Q: The target is the DNA/RNA-binding protein Alba from Nitrososphaerota, or possibly one domain of it: MILELNLSQKHLQSKETKSSKSPEERDVIFVGTKPIMTYVSATLTQLSTRPTVTIKARGKRITQAVDVSQMIVKRMDSVGYVISDVRISSDSLTSQDGKQRNVSTMEIDISKE

The starting binder is a 74-residue minibinder: SKELRRAFEQTVADYELFVRPYGDIQASLDAAIAAEGPDSPRTKHLRHILNVIAEFIPDLAAKANRLYELILNN

Here is the predicted structure of the unmutated complex.
């Protein structure tokens, strides 16, 4: 089996429930194409009201998710914030061209220990 | 150059991304102190978050000032 390690810039669609906008989604920061400081600021803001915040990314954006988490934890390690969990997976998504592609996904939890 | 001006504008935008939540969280900290005292777990938590946000602000301001000086001396 040949694994695709470099995914296209094409838009990916999830098969998750489309009608759900639960409060739990406010604890997850999805890393997209915005400047990295947008995600750093959003994560810190959420940590002011939430005990744990999850940074989620797919494909090549995984590097940026790691960068965001490290910028926060390096500045907060003296006050007890840690990477409390890391989850990785491979999701099967249908690209806009109709082909199925596997995409790497990462979730990084930040919390005070 | 256009690259230098773009970097300056982005740095100012980044600075503003931290200044706004700093103000909001400061207000929450003041309320927590009034309700629970200066040493409650919630008060300590909010103070820690504020301290981290406060570390980003001077670094971004200094970077913006350095970029502005480079623009002027160009």
């Amino acid at each position: 089996m040949i694994l695709e390690l470099n995914l296209s810039q094409k838009h990916l669609q999830s098969k998750e429930t489309k009608s759900s906008k639960s409060p739990e989604e406010r604890d997850v920061i999805f890393v997209g194409t915005k400047p990295i400081m947008t995600y750093v600021s959003a994560t810190l803001t959420q940590l002011s009201t939430r005990p744990t915040v999850t940074i989620k990314a797919r494909g090549k954006r995984i590097t940026q998710a790691v960068d965001v988490s490290q910028m926060i934890v390096k500045r907060m390690d003296s006050v007890g914030y840690v990477i409390s969990d890391v989850r990785i997976s491979s999701d099967s998504l249908t690209s806009q061209d109709g082909k199925q592609r596997n995409v790497s996904t990462m979730e990084i939890d930040i919390s005070k220990e | 150059s256009k690259e230098l001006r773009r970097a300056f504008e982005q740095t100012v935008a980044d600075y503003e991304l931290f200044v706004r939540p700093y103000g909001d969280i400061q207000a929450s900290l003041d309320a927590a102190i009034a309700a629970e005292g200066p040493d409650s777990p919630r008060t300590k938590h909010l103070r820690h978050i504020l301290n981290v946000i406060a570390e980003f602000i001077p670094d971004l301001a200094a970077k913006a000032n350095r970029l502005y000086e480079l623009i002027l001396n160009n």

Where do they meet?

A: The binder's first two helices lie against a largely helical face of Alba. Target M37, V40, L44, L47 and M76 supply nonpolar surface, with S41, S48, R75 and strand residue Y81 offering polar groups. All structures and binding changes here are computed predictions, not measurements. Each change is made in the binder and compared with the parent, the best design so far.

Q: Binder I49, in helix 2, rests against target L47, S48 and Y81. Does I49M improve predicted binding?

A: No, it makes it much worse, and no reliable bound arrangement emerges. This spot may need isoleucine's compact, branched shape more than a long, flexible chain.

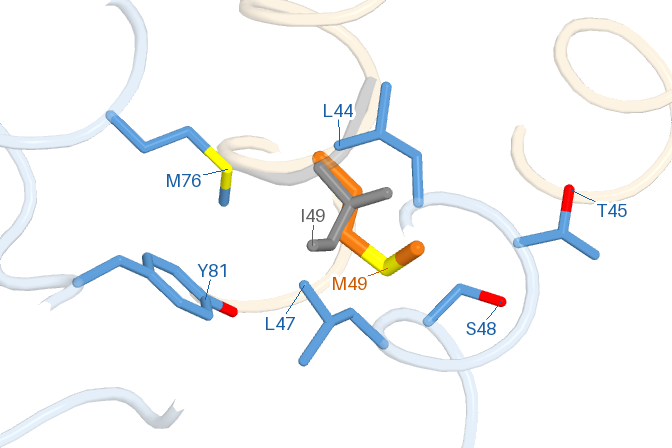
I49M overlaid on the parent complex near target L47, S48 and Y81, with the old side chain gray, the new one orange and target residues blue. Here and below, any dashes link polar atoms that lie close in one sampled model; a bond that most other predictions lack is treated as absent in the text.

Q: Binder I25, in helix 1, touches target S48. Is I25Q a neutral change?

A: Yes, it is predicted to be neutral. The glutamine hydrogen-bonds to that serine, while binder L46 loses touch with it, so gain and loss may cancel. The parent keeps I25.

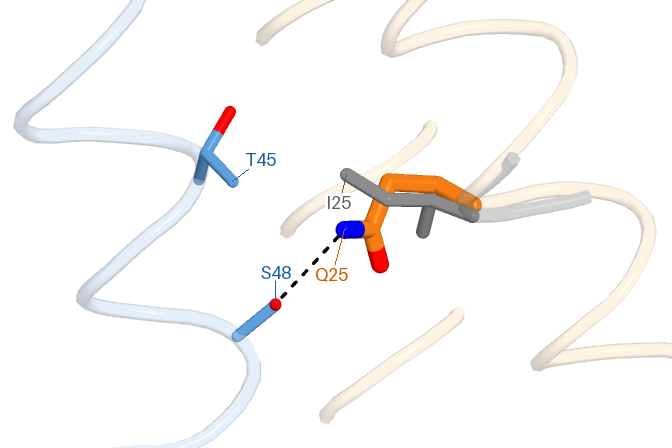
I25Q beside target T45 and S48.

Q: Could I25K, at that same contact with target S48, give a tighter hold?

A: No, the modelled hold is looser. The lysine touches and hydrogen-bonds to the serine, and binder L46 again loses it. Binder I49 also reaches target M76, and binder E55 pairs with target R75. Since glutamine's hydrogen bond comes without a penalty, the charge may be the problem.

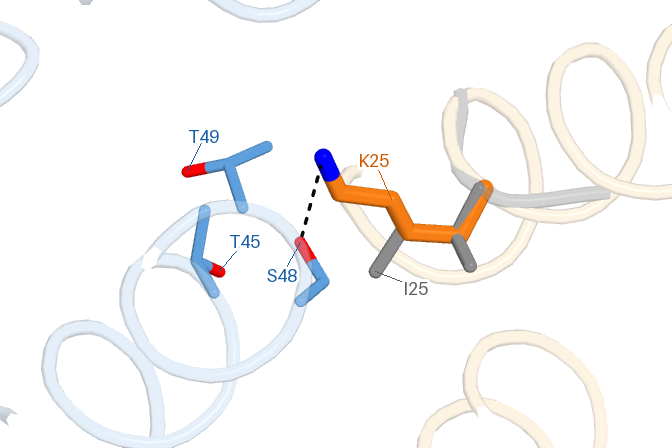
I25K beside target T45, S48 and T49.

Q: Consider L17D+V52I+F56M. Binder L17 touches target M37 and T38, with a backbone hydrogen bond to S41. Binder V52 meets target L44, R75 and M76, and binder F56 covers target M37, V40, L44 and R75. Is predicted binding raised, lowered or preserved?

A: Lowered sharply, with no dependable placement of the binder. Putting aspartate against nonpolar surface is a plausible cause, but this design cannot separate the three changes.

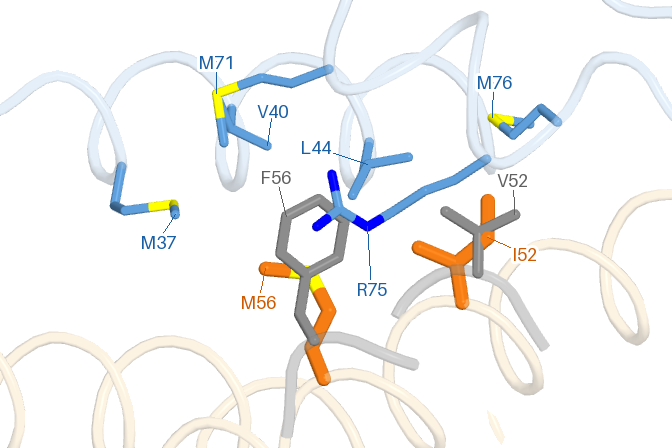
V52I and F56M overlaid on the parent complex near target M37, V40, L44, M71, R75 and M76.

Q: In E16K+H45N+I71T, only binder H45 starts with steady contacts: it touches target S48 and Y81, and hydrogen-bonds to Y81 and the L47 backbone. Does predicted binding go up, down or stay flat?

A: Up, and this becomes the parent. Binder N45 keeps the contact and hydrogen bond with target Y81, while binder K16 and T71 make no lasting contact. The binder resettles: its I49 gains target M76 as its V52 loses it, and its E55 forms a salt bridge with target R75. The smaller asparagine may permit a better fit, though no single change can take the credit.

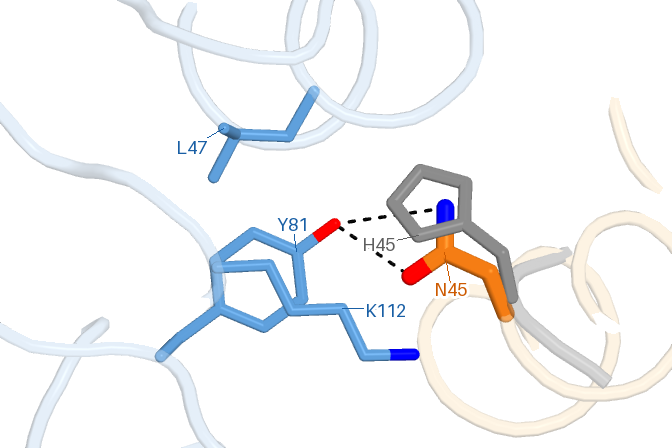
H45N beside target L47, Y81 and K112.

Q: Binder L46, in helix 2, leans on target S48. Does L46V improve predicted binding?

A: No, it makes it worse. Valine only grazes the serine, and the binder moves. A new salt bridge from binder D59 to target R75 does not compensate, which suggests leucine's reach matters.

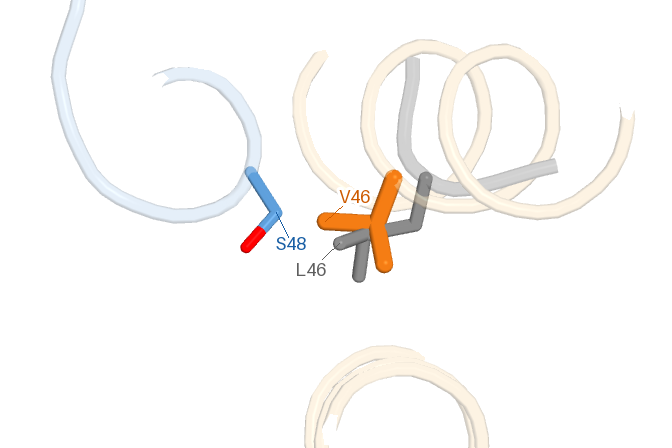
L46V beside target S48.

Q: Binder D14, in helix 1, lies against target M37. Is D14F a neutral change?

A: No, it is predicted to be highly detrimental. The ring touches target P35 as well as M37, but the binder repositions. Its Q10 leaves target P35, its N45 loses packing against target Y81, and its V52 replaces I49 at target M76. The bulky ring probably disturbs the wider fit.

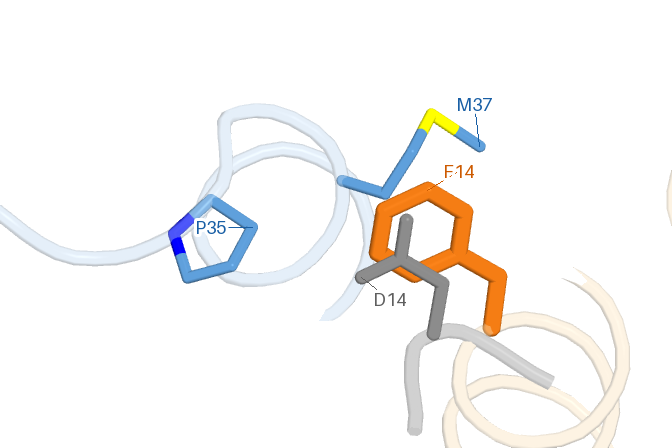
D14F beside target P35 and M37.

Q: Binder Q10 touches target P35, binder N45 hydrogen-bonds to target Y81, and binder V52 meets target L44 and R75. Could Q10T+N45M+V52L give a tighter hold?

A: No, the expected hold is far looser. Threonine loses P35, methionine touches Y81 without a hydrogen bond, and leucine trades L44 for M76. The binder shifts, and its R42 gains a hydrogen bond to the target S48 backbone, but its I53 and F56 both leave target L44, and F56 also leaves target V40. Uncovering that nonpolar patch may be costly, whichever change causes it.

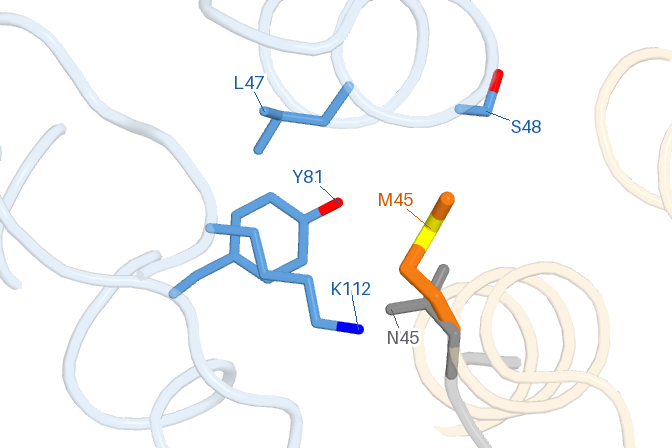
N45M beside target L47, S48, Y81 and K112.

Q: Consider I25E, where the binder's isoleucine touches target S48. Does it raise, lower or preserve predicted binding?

A: Lowers it greatly, leaving no convincing complex. With glutamine tolerated and lysine unfavorable on the earlier parent, this position seems to dislike charge, perhaps because a charged group would have to shed water here.

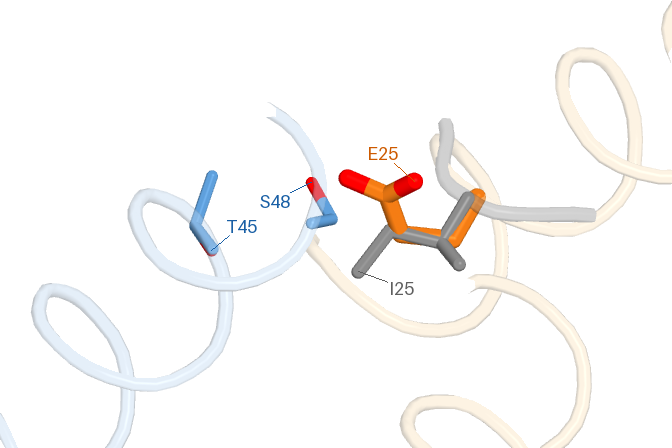
I25E overlaid on the parent complex near target T45 and S48.

Q: Binder Q10, in helix 1, meets target loop residue P35. Up, down or flat: what is predicted for Q10M?

A: Down. Like threonine, methionine makes no steady contact here. The binder slides, its N45 losing packing against target Y81 while its V52 gains target M76. Glutamine may help seat this end of the helix.

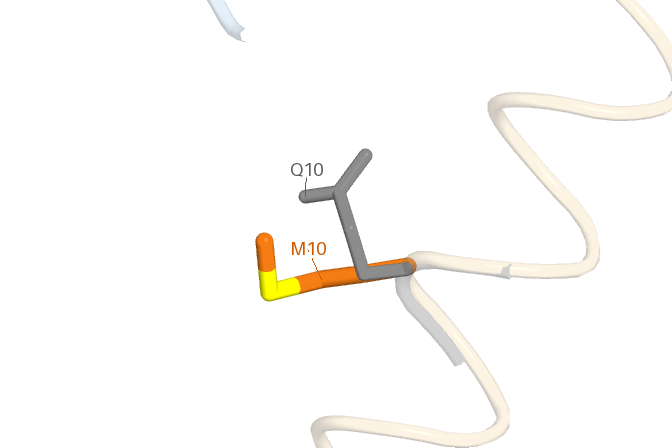
Q10M, with no target residue near enough to draw.

Q: In the current parent, binder H48 in helix 2 touches target M76 and V79 and hydrogen-bonds to the target R75 backbone. Does H48N improve predicted binding?

A: Yes, and it becomes the parent. Asparagine keeps only the V79 contact. However, binder N45 exchanges its packing against target Y81 for a hydrogen bond to the target L47 backbone, and binder V52 regains target M76. The smaller side chain probably lets its neighbors settle better.

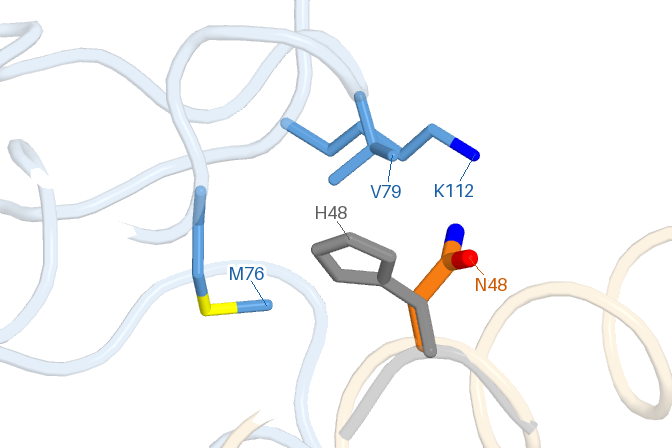
H48N beside target M76, V79 and K112.

Q: Binder D24, in helix 1, has no regular partner on the target. Is D24R a neutral change?

A: Yes, neutral in the predictions, so D24 stays. Arginine merely brushes target T45, apparently too lightly for the reversed charge to matter.

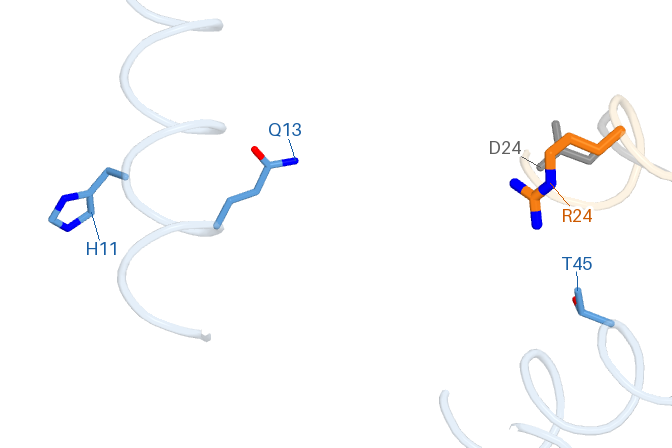
D24R with target H11, Q13 and T45.

Q: Binder V52 now sits among target L44, R75 and M76. Could V52T give a tighter hold?

A: No, the modelled hold stays similar, and the parent keeps valine. Threonine has nearly the same shape and retains all three contacts, so shape may count for more than strict hydrophobicity here.

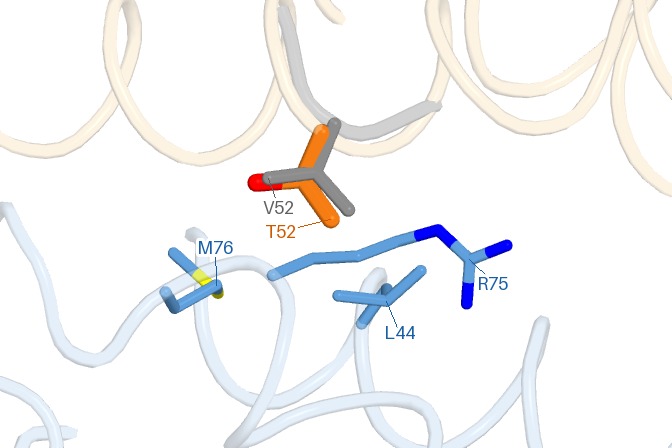
V52T among target L44, R75 and M76.

Q: Consider F56M alone, where the binder's ring covers target M37, V40, L44 and R75. Does it raise, lower or preserve predicted binding?

A: Preserves it, and F56 stays. Methionine keeps only M37 and R75, and binder E55 loses its salt bridge to target R75. The contacts do not explain why this costs so little. It does point to L17D, V52I or the combination in the earlier triple change, although the parent differs.

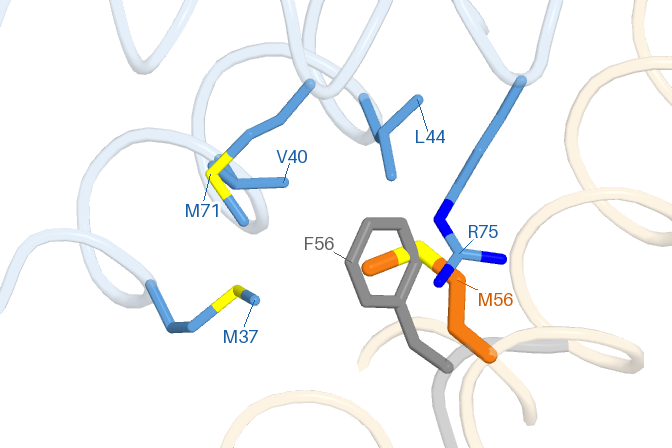
F56M near target M37, V40, L44, M71 and R75.

Q: Binder D24 still has no steady contact. Up, down or flat: what is predicted for D24T?

A: Flat, so the parent is unchanged. Threonine finds no partner either, consistent with a position at the fringe of the interface.

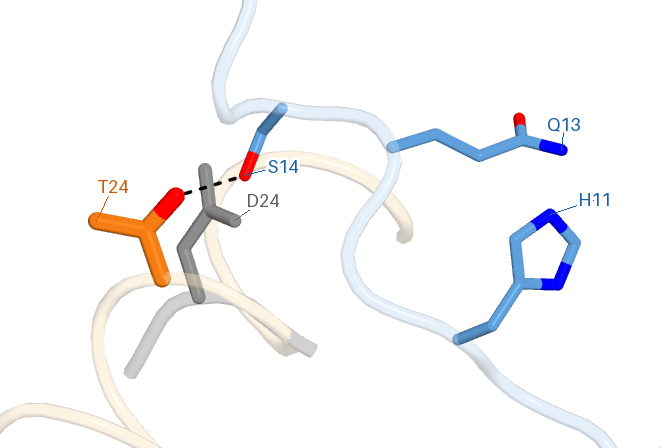
D24T with target H11, Q13 and S14.

Q: Binder Y22, in helix 1, also lacks a steady target contact. Does Y22W improve predicted binding?

A: No, it makes it worse. Tryptophan does not engage the target, yet the binder sits differently. The contacts give no explanation, though the larger ring might disturb the binder's own packing.

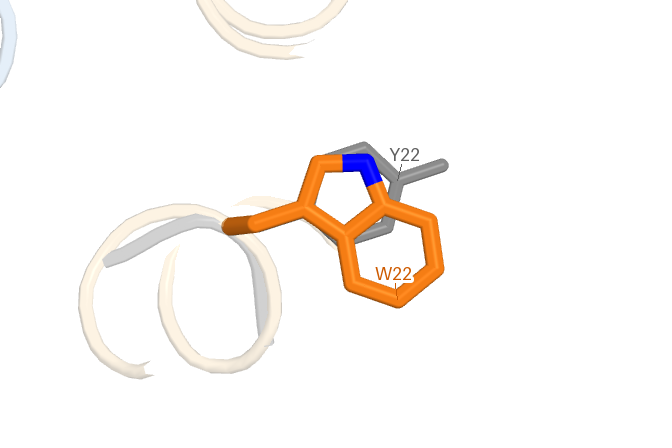
Y22W, with no target residue near enough to draw.

Q: Binder P21, in helix 1, only skims target S41 and T45. Is P21L a neutral change?

A: No, it is predicted to be beneficial and is carried forward. Leucine nestles against target S41 and L44. Binder L17 now leans on target S41, giving up its backbone hydrogen bond to that serine and its contacts with target M37 and T38. Leucine probably fills space that proline leaves open, and restoring a backbone NH may also steady the helix.

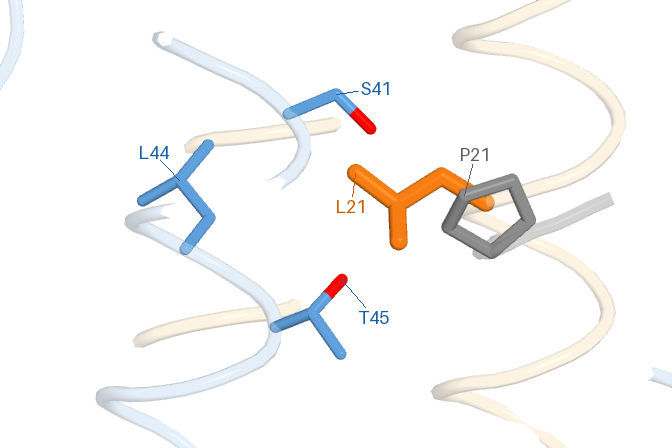
P21L beside target S41, L44 and T45.

Q: Which design is best overall?

A: The one carrying E16K+P21L+H45N+H48N+I71T. It is predicted to bind far better than the start, with a confidently modelled interface.

Its sequence is: SKELRRAFEQTVADYKLFVRLYGDIQASLDAAIAAEGPDSPRTKNLRNILNVIAEFIPDLAAKANRLYELTLNN

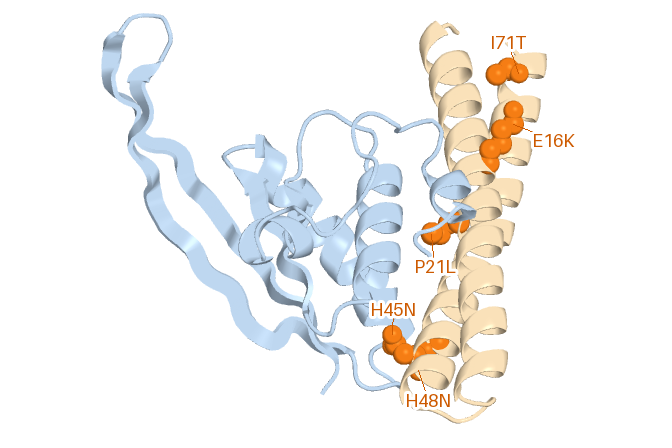
The final complex, with the target pale blue, the binder pale orange and side chains that differ from the start as orange spheres.

Q: What does this target want from a binder?

A: The predictions favor nonpolar cover over target M37, V40, L44, L47 and M76, supplied by binder F18, L21, I49, V52, F56 and L60. Binder position 49 prefers isoleucine to methionine, while 52 tolerates threonine and 56 tolerates methionine.

Around that core they favor small polar side chains: binder N45 hydrogen-bonding to target Y81 and the L47 backbone, and binder N48 beside target V79. Acidic binder E55 and D59 pair with target R75, though gaining such a bridge does not guarantee better predicted binding.

They also favor keeping binder Q10 and L46, and avoiding charge at binder position 25, a bulky ring at 14 and tryptophan at 22. Aspartate at 17 is suspect but is never tested alone, and position 24 accepts both substitutions tried.